# Side-chain substitutions in a minibinder against a bacterial esterase

An arginine places a positive charge beside a largely hydrophobic site on the target, a PHB depolymerase family esterase from Bradyrhizobium sp.

Target sequence: MELPVSLAENVDYLKRLRELSGFAGFGERARTLRPPRSPLKETEQFGANPGELKMLSYVPTNRQPSPALVVVLHGCGQTAAGYDLGAGWSTLARHYGFALLMPEQTRANNVSTCFNWFRPDDVARDHGEAGSIRQMIARMVADYHIDKRRIFITGLSAGGAMTAAMLANYPELFAAGAIIAGLPFGVA

Starting minibinder, 66 residues: MRYRLRIGDEEREFELDDAPVTLVFRRGDELFILVFRPNVEVDPEEIIALLKASGLRPEDIEFEEI

Here is the predicted structure of the unmutated complex.
């Protein structure tokens, strides 16, 4: 039980298991473990990046000419690609035809890869991480003609706390948002 | 506009008018918080997609304009 599931998030470990496993795996999920790949693409230059975040996105080819945008903020210990694969965000984007934006925290900014929701400089309008996310949204709107009335945001844990900050700082921008918070809520 | 939202066993009716709406649902040891800005009209299917992507199962969600 504890083997492939708990280590599925560690691509390097899975690669070693693949090299060693010349036999059928374990249980019903015991086929050859090959990590699925997220279709997210990185945009390295998107505008001002005061929070030094990474911009990852996925825009399905079957989209409407002016699609909705969903912004997704991962939790601590996650990457954008890992959260996409775990929650199925890009699959939903393809199914519903919306554009997907997944800002990603780096260890250089936060050793646990948490969005820095507790730092005033990172949550103030147009500053830090909030500013970076705002710039990414502007880039998506420009590149894909996003319907500005249908921009949504969601986030998990620390990403949920940053979601709350974005909703508060940009009340004109988002139509709705969803926050997933544990107890105690991301306060540490 | 007036809406009905069910998440699991909890149901809320609310209006999206000139004030923001915040709905709080408990999911085990997690809180699920849904926020709508004032004066917004939403497509129920887009909100359902947001909820599914936020970790809710399809059978646990009903959202409709009433």

None of these binders was made or assayed; all structures and binding effects are computed.

The arginine, target R150, forms a salt bridge with E46 on the binder's helix. The binder's fourth strand and flanking loops make backbone hydrogen bonds along target residues A175 to L183. Each candidate is built on the template, meaning the best design so far.

## 1. E46W

Besides pairing with target R150, binder E46 rests against target F152. Tryptophan here is predicted to weaken binding and is not kept. No reliable bound structure emerges, but losing the negative charge is a plausible cause.

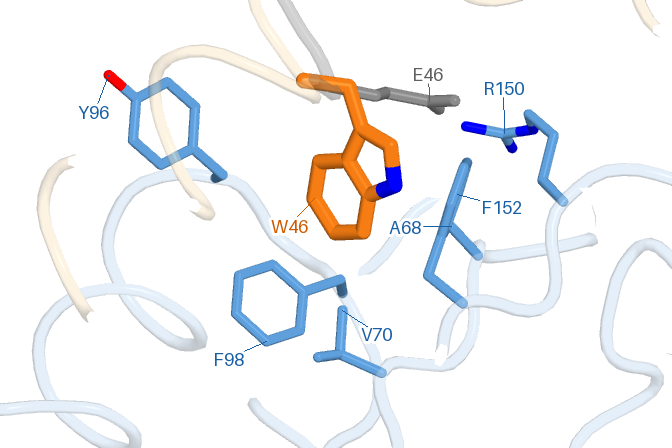
E46W, with the old side chain in gray, the new one in orange, and target residues including R150 and F152 in blue. The close-ups each come from a single predicted structure, whose polar contacts are dashed; the description keeps to bonds found in a majority of the models.

## 2. E46Y

Tyrosine now replaces the same salt-bridging glutamate. The predicted effect is negative, so E46 stays. The binder's placement is again uncertain, though neither aromatic residue can offer target R150 a complementary charge.

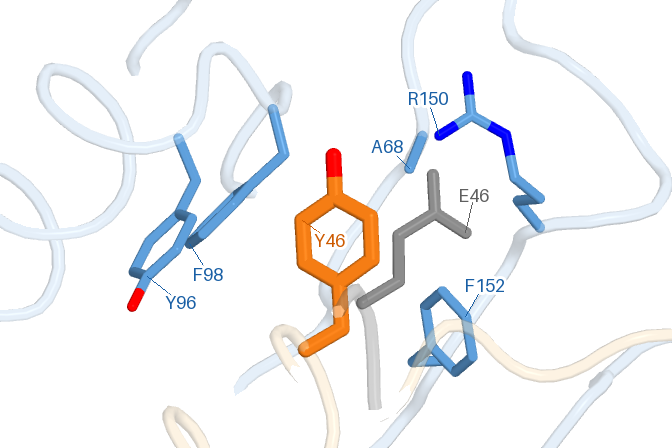
E46Y with target Y96, R150 and F152.

## 3. I33T

Binder I33, in the fourth strand, touches target I179 and shares a backbone hydrogen bond with it. Threonine is computed to be favorable and enters the template. Also β-branched and suited to strands, it keeps both interactions, so the contacts do not explain the gain.

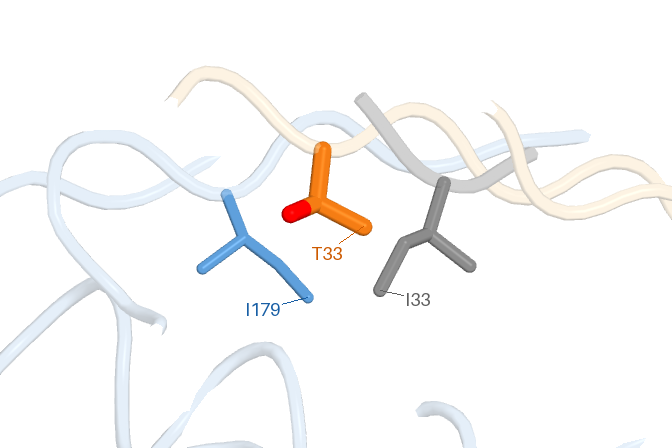
I33T with target I179.

## 4. E30L/K52H

Binder strand residue E30 lies against target A181, while helix residue K52 hydrogen-bonds to target Y96. The pair of substitutions is predicted to strengthen binding and is carried forward.

The binder shifts, with L30 grazing target I180 to G182 and H52 meeting target L92. Binder R26 and D29 engage target L183, and binder L50 reaches target A176. Less charge near hydrophobic surfaces may help, but neither substitution can be credited alone.

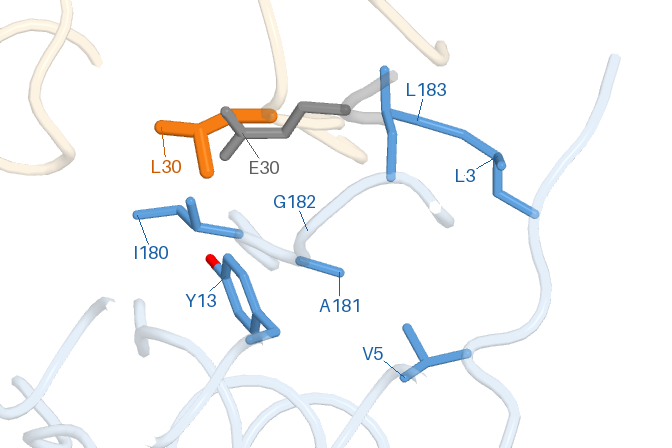
E30L with target I180, A181 and G182.

## 5. L30F/A49K

Binder L30 only brushes the target, and helix residue A49 contacts target Y96. This candidate is strongly disfavored by the calculation and is dropped.

F30 reaches target Y13 and K49 still touches Y96, while binder V40 leaves target A175. Either the ring's bulk or a charge near aromatic residues could be responsible.

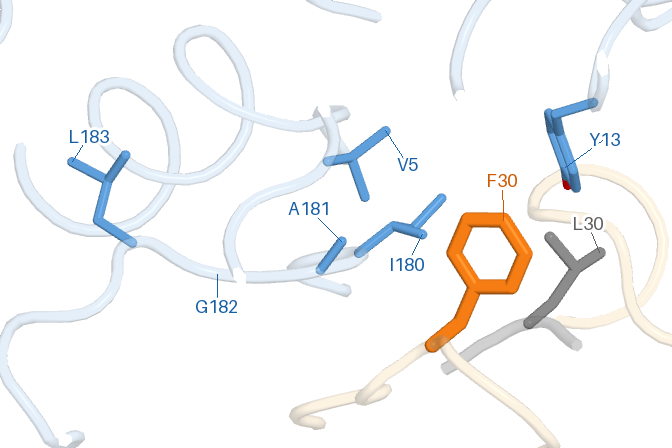
L30F with target V5, Y13 and I180.

## 6. P58E

P58 sits in a binder loop with no stable target contact. Glutamate leaves predicted binding about the same, and the template stands. Its new hydrogen bond to target Y96 may be offset as binder R26, D29 and L31 lose their interactions with target L183.

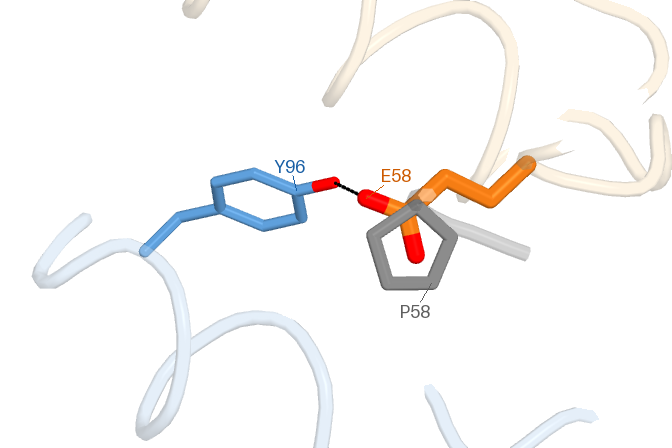
P58E with target Y96.

## 7. T33V/R37V/E46Q

Binder T33 pairs with target I179, loop residue R37 hydrogen-bonds to the backbone of target E172 and A175, and E46 bridges to target R150. Together, the substitutions are predicted to destabilize the complex greatly, and none is kept.

No dependable arrangement is found. Glutamine lacks the charge for a salt bridge, and valine lacks arginine's reach and polar tip. Both are plausible costs, but the three effects cannot be separated.

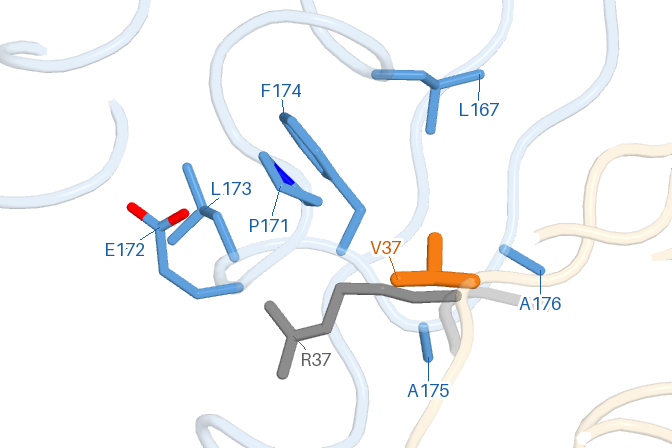
R37V with target E172, F174 and A175.

## 8. E41P

Binder loop residue E41 has no lasting contact with the target. Proline is computed to be neutral and is not adopted. It finds no partner either, and the binder shifts: A53 gains target L92, while V40 and L50 lose contacts along target A175 to G177.

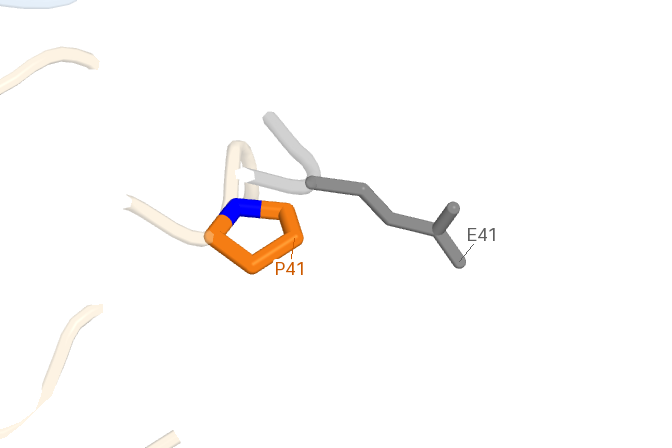
E41P, with no target residue close enough to draw.

## 9. E45S/A49I/A53S

On the binder helix, E45 skims target Y96, A49 rests against that ring, and A53 touches target W89. The combination is predicted to stabilize the complex and becomes the template.

The binder settles differently. I49 contacts target W89, Y96 and F98, while S45 and S53 hydrogen-bond to target N10 and Y83, respectively. Binder L50 and H52 gain hydrogen bonds, although S54 loses one and E46 fits less closely against target R150. Isoleucine plausibly fills the aromatic patch better than alanine, but the gain belongs to the whole set.

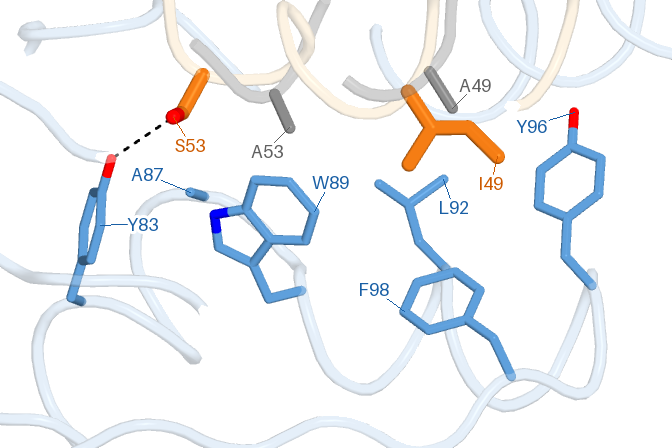
A53S and A49I with target Y83, W89, Y96 and F98, the old binder superimposed on the new placement.

## 10. L50V

Binder helix residue L50 nestles among target F152, T154 and A176 to A178, and its backbone hydrogen-bonds to T154. Valine is predicted to weaken binding sharply, so leucine remains.

Of those partners, V50 touches only T154, and binder I49 and H52 lose target W89. Valine is probably too short to span this surface, and its branching suits helices less well.

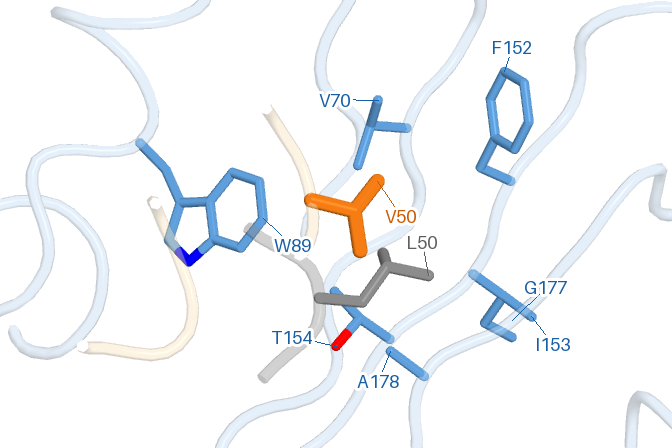
L50V with target F152, T154, G177 and A178.

## 11. D29H

Binder loop residue D29 shares a backbone hydrogen bond with target L183. Histidine makes little predicted difference and is not retained. The bond survives, presumably because it involves neither side chain.

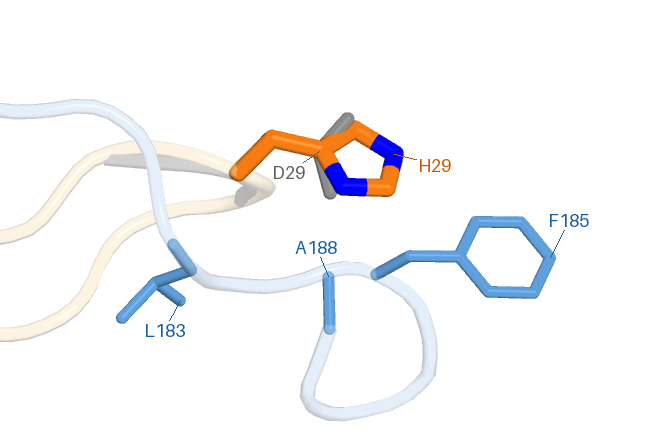
D29H with target L183, F185 and A188.

## 12. F32I

On the binder strand, F32 lies against target I180. Isoleucine is favored by the calculation and joins the template. It keeps that contact, while binder S53 sits less snugly against target Y83. Isoleucine's preference for strands may contribute, but the contacts reveal no clear cause.

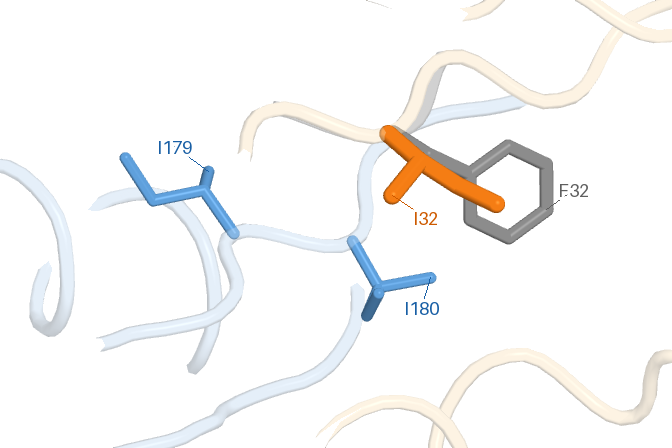
F32I with target I179 and I180.

## 13. L31R/S53W/P58K

Binder L31 pairs with the backbone of target A181, S53 hydrogen-bonds to target Y83, and P58 now rests on target V11 and K15. The predicted effect is negative, and the template is unchanged.

R31 keeps the backbone bond, W53 trades its hydrogen bond for contact with target Y83, A87 and L156, and K58 merely grazes target S6, A8 and E9. The binder moves, separating I32 from target I180 and I49 from target W89 and L92. These losses may outweigh the new packing, though no single substitution can be blamed.

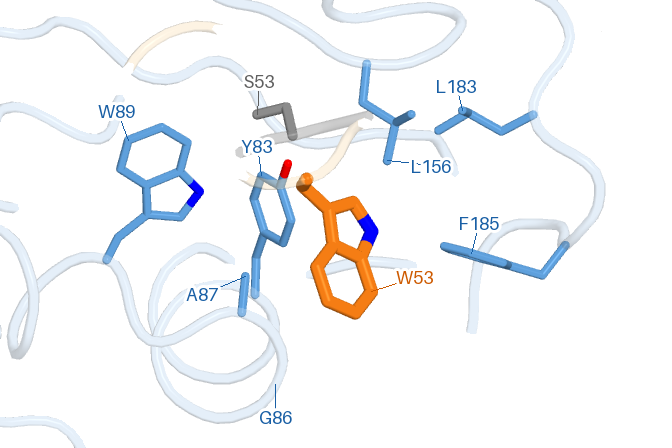
S53W with target Y83, A87, W89 and L156.

## 14. E59S

Binder loop residue E59 lightly touches target V11 and K15. Serine is predicted to be neutral and is set aside. It makes no persistent contact, suggesting that the original contributes little.

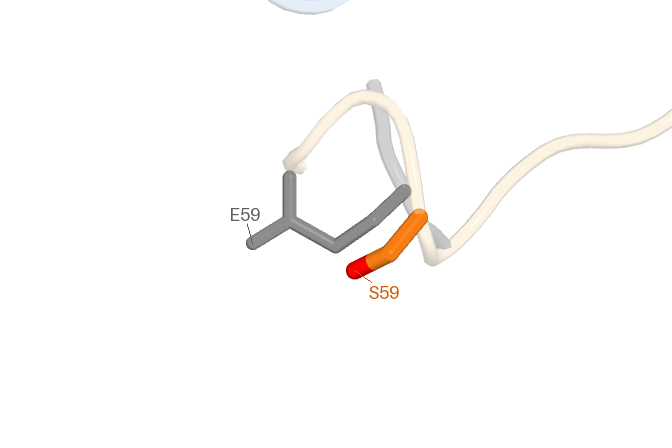
E59S, with the old binder superimposed on the new placement and no target residue near enough to draw.

## 15. E41P/I48V

Binder E41 has no regular target partner, whereas helix residue I48 contacts target L7 and L14. Computed binding is essentially unchanged, and neither substitution is kept. V48 loses those contacts, perhaps with compensation at target R149, which brushes P41 and hydrogen-bonds to the backbone of binder N39.

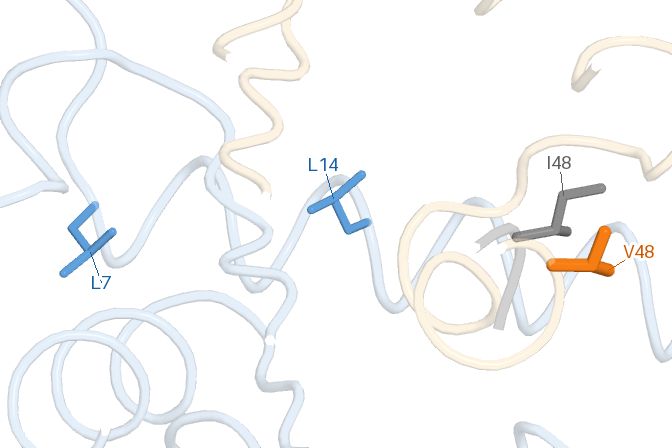
I48V with target L7 and L14.

## 16. R2K

R2, in the binder's first strand, makes no consistent target contact. Lysine has no appreciable predicted effect, so the template stands. It preserves the charge and likewise finds no partner, although binder I48 loses touch with target L7.

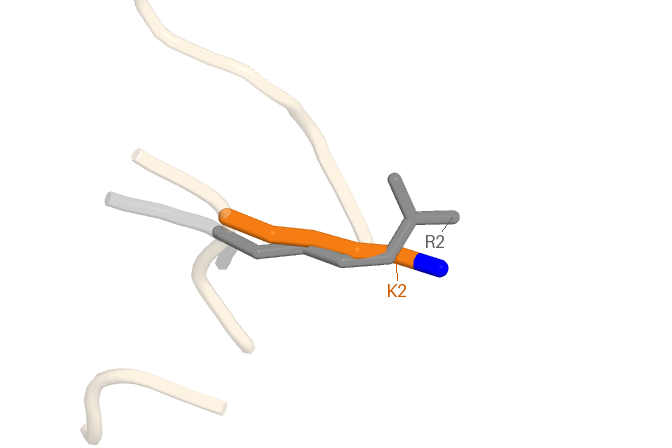
R2K, with no target residue within drawing range.

## What the predictions favor

The best design is candidate 12, which carries E30L/F32I/I33T/E45S/A49I/K52H/A53S. It is predicted to bind far better than the starting minibinder, with a confidently modelled interface.

Final sequence: MRYRLRIGDEEREFELDDAPVTLVFRRGDLLITLVFRPNVEVDPSEIIILLHSSGLRPEDIEFEEI

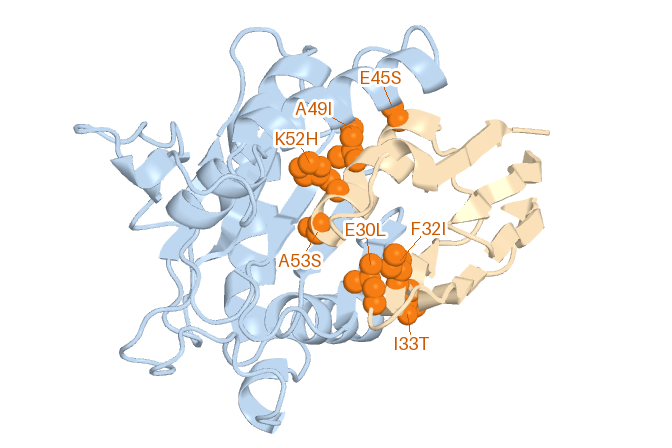
The final complex, with the target in pale blue, the binder in pale orange, and side chains that differ from the start as orange spheres.

The predictions favor a binder whose residues 31 to 37 pair with the backbone of target A175 to A181. Isoleucine is preferred to phenylalanine at 32, and threonine to isoleucine at 33. Hydrophobic side chains at 34 to 36 continue the interface, and R37 reaches the backbone of target E172.

On the binder helix, they favor glutamate at 46 facing target R150, and leucine at 50 spanning target F152 and A176 to A178. Hydrophobic I49 among the target's aromatic rings, hydrogen-bonding H52 and small, polar S53 are supported only in combinations, as are L30 and S45.

The substitutions tried at binder positions 2, 29, 41 and 59 make little predicted difference. The clearest things to avoid are an aromatic residue in place of the charge at 46 and a shortened side chain at 50. Stripping the charges from 37 and 46, or adding F30, K49 or W53, also warrants caution, although that evidence comes from combined substitutions.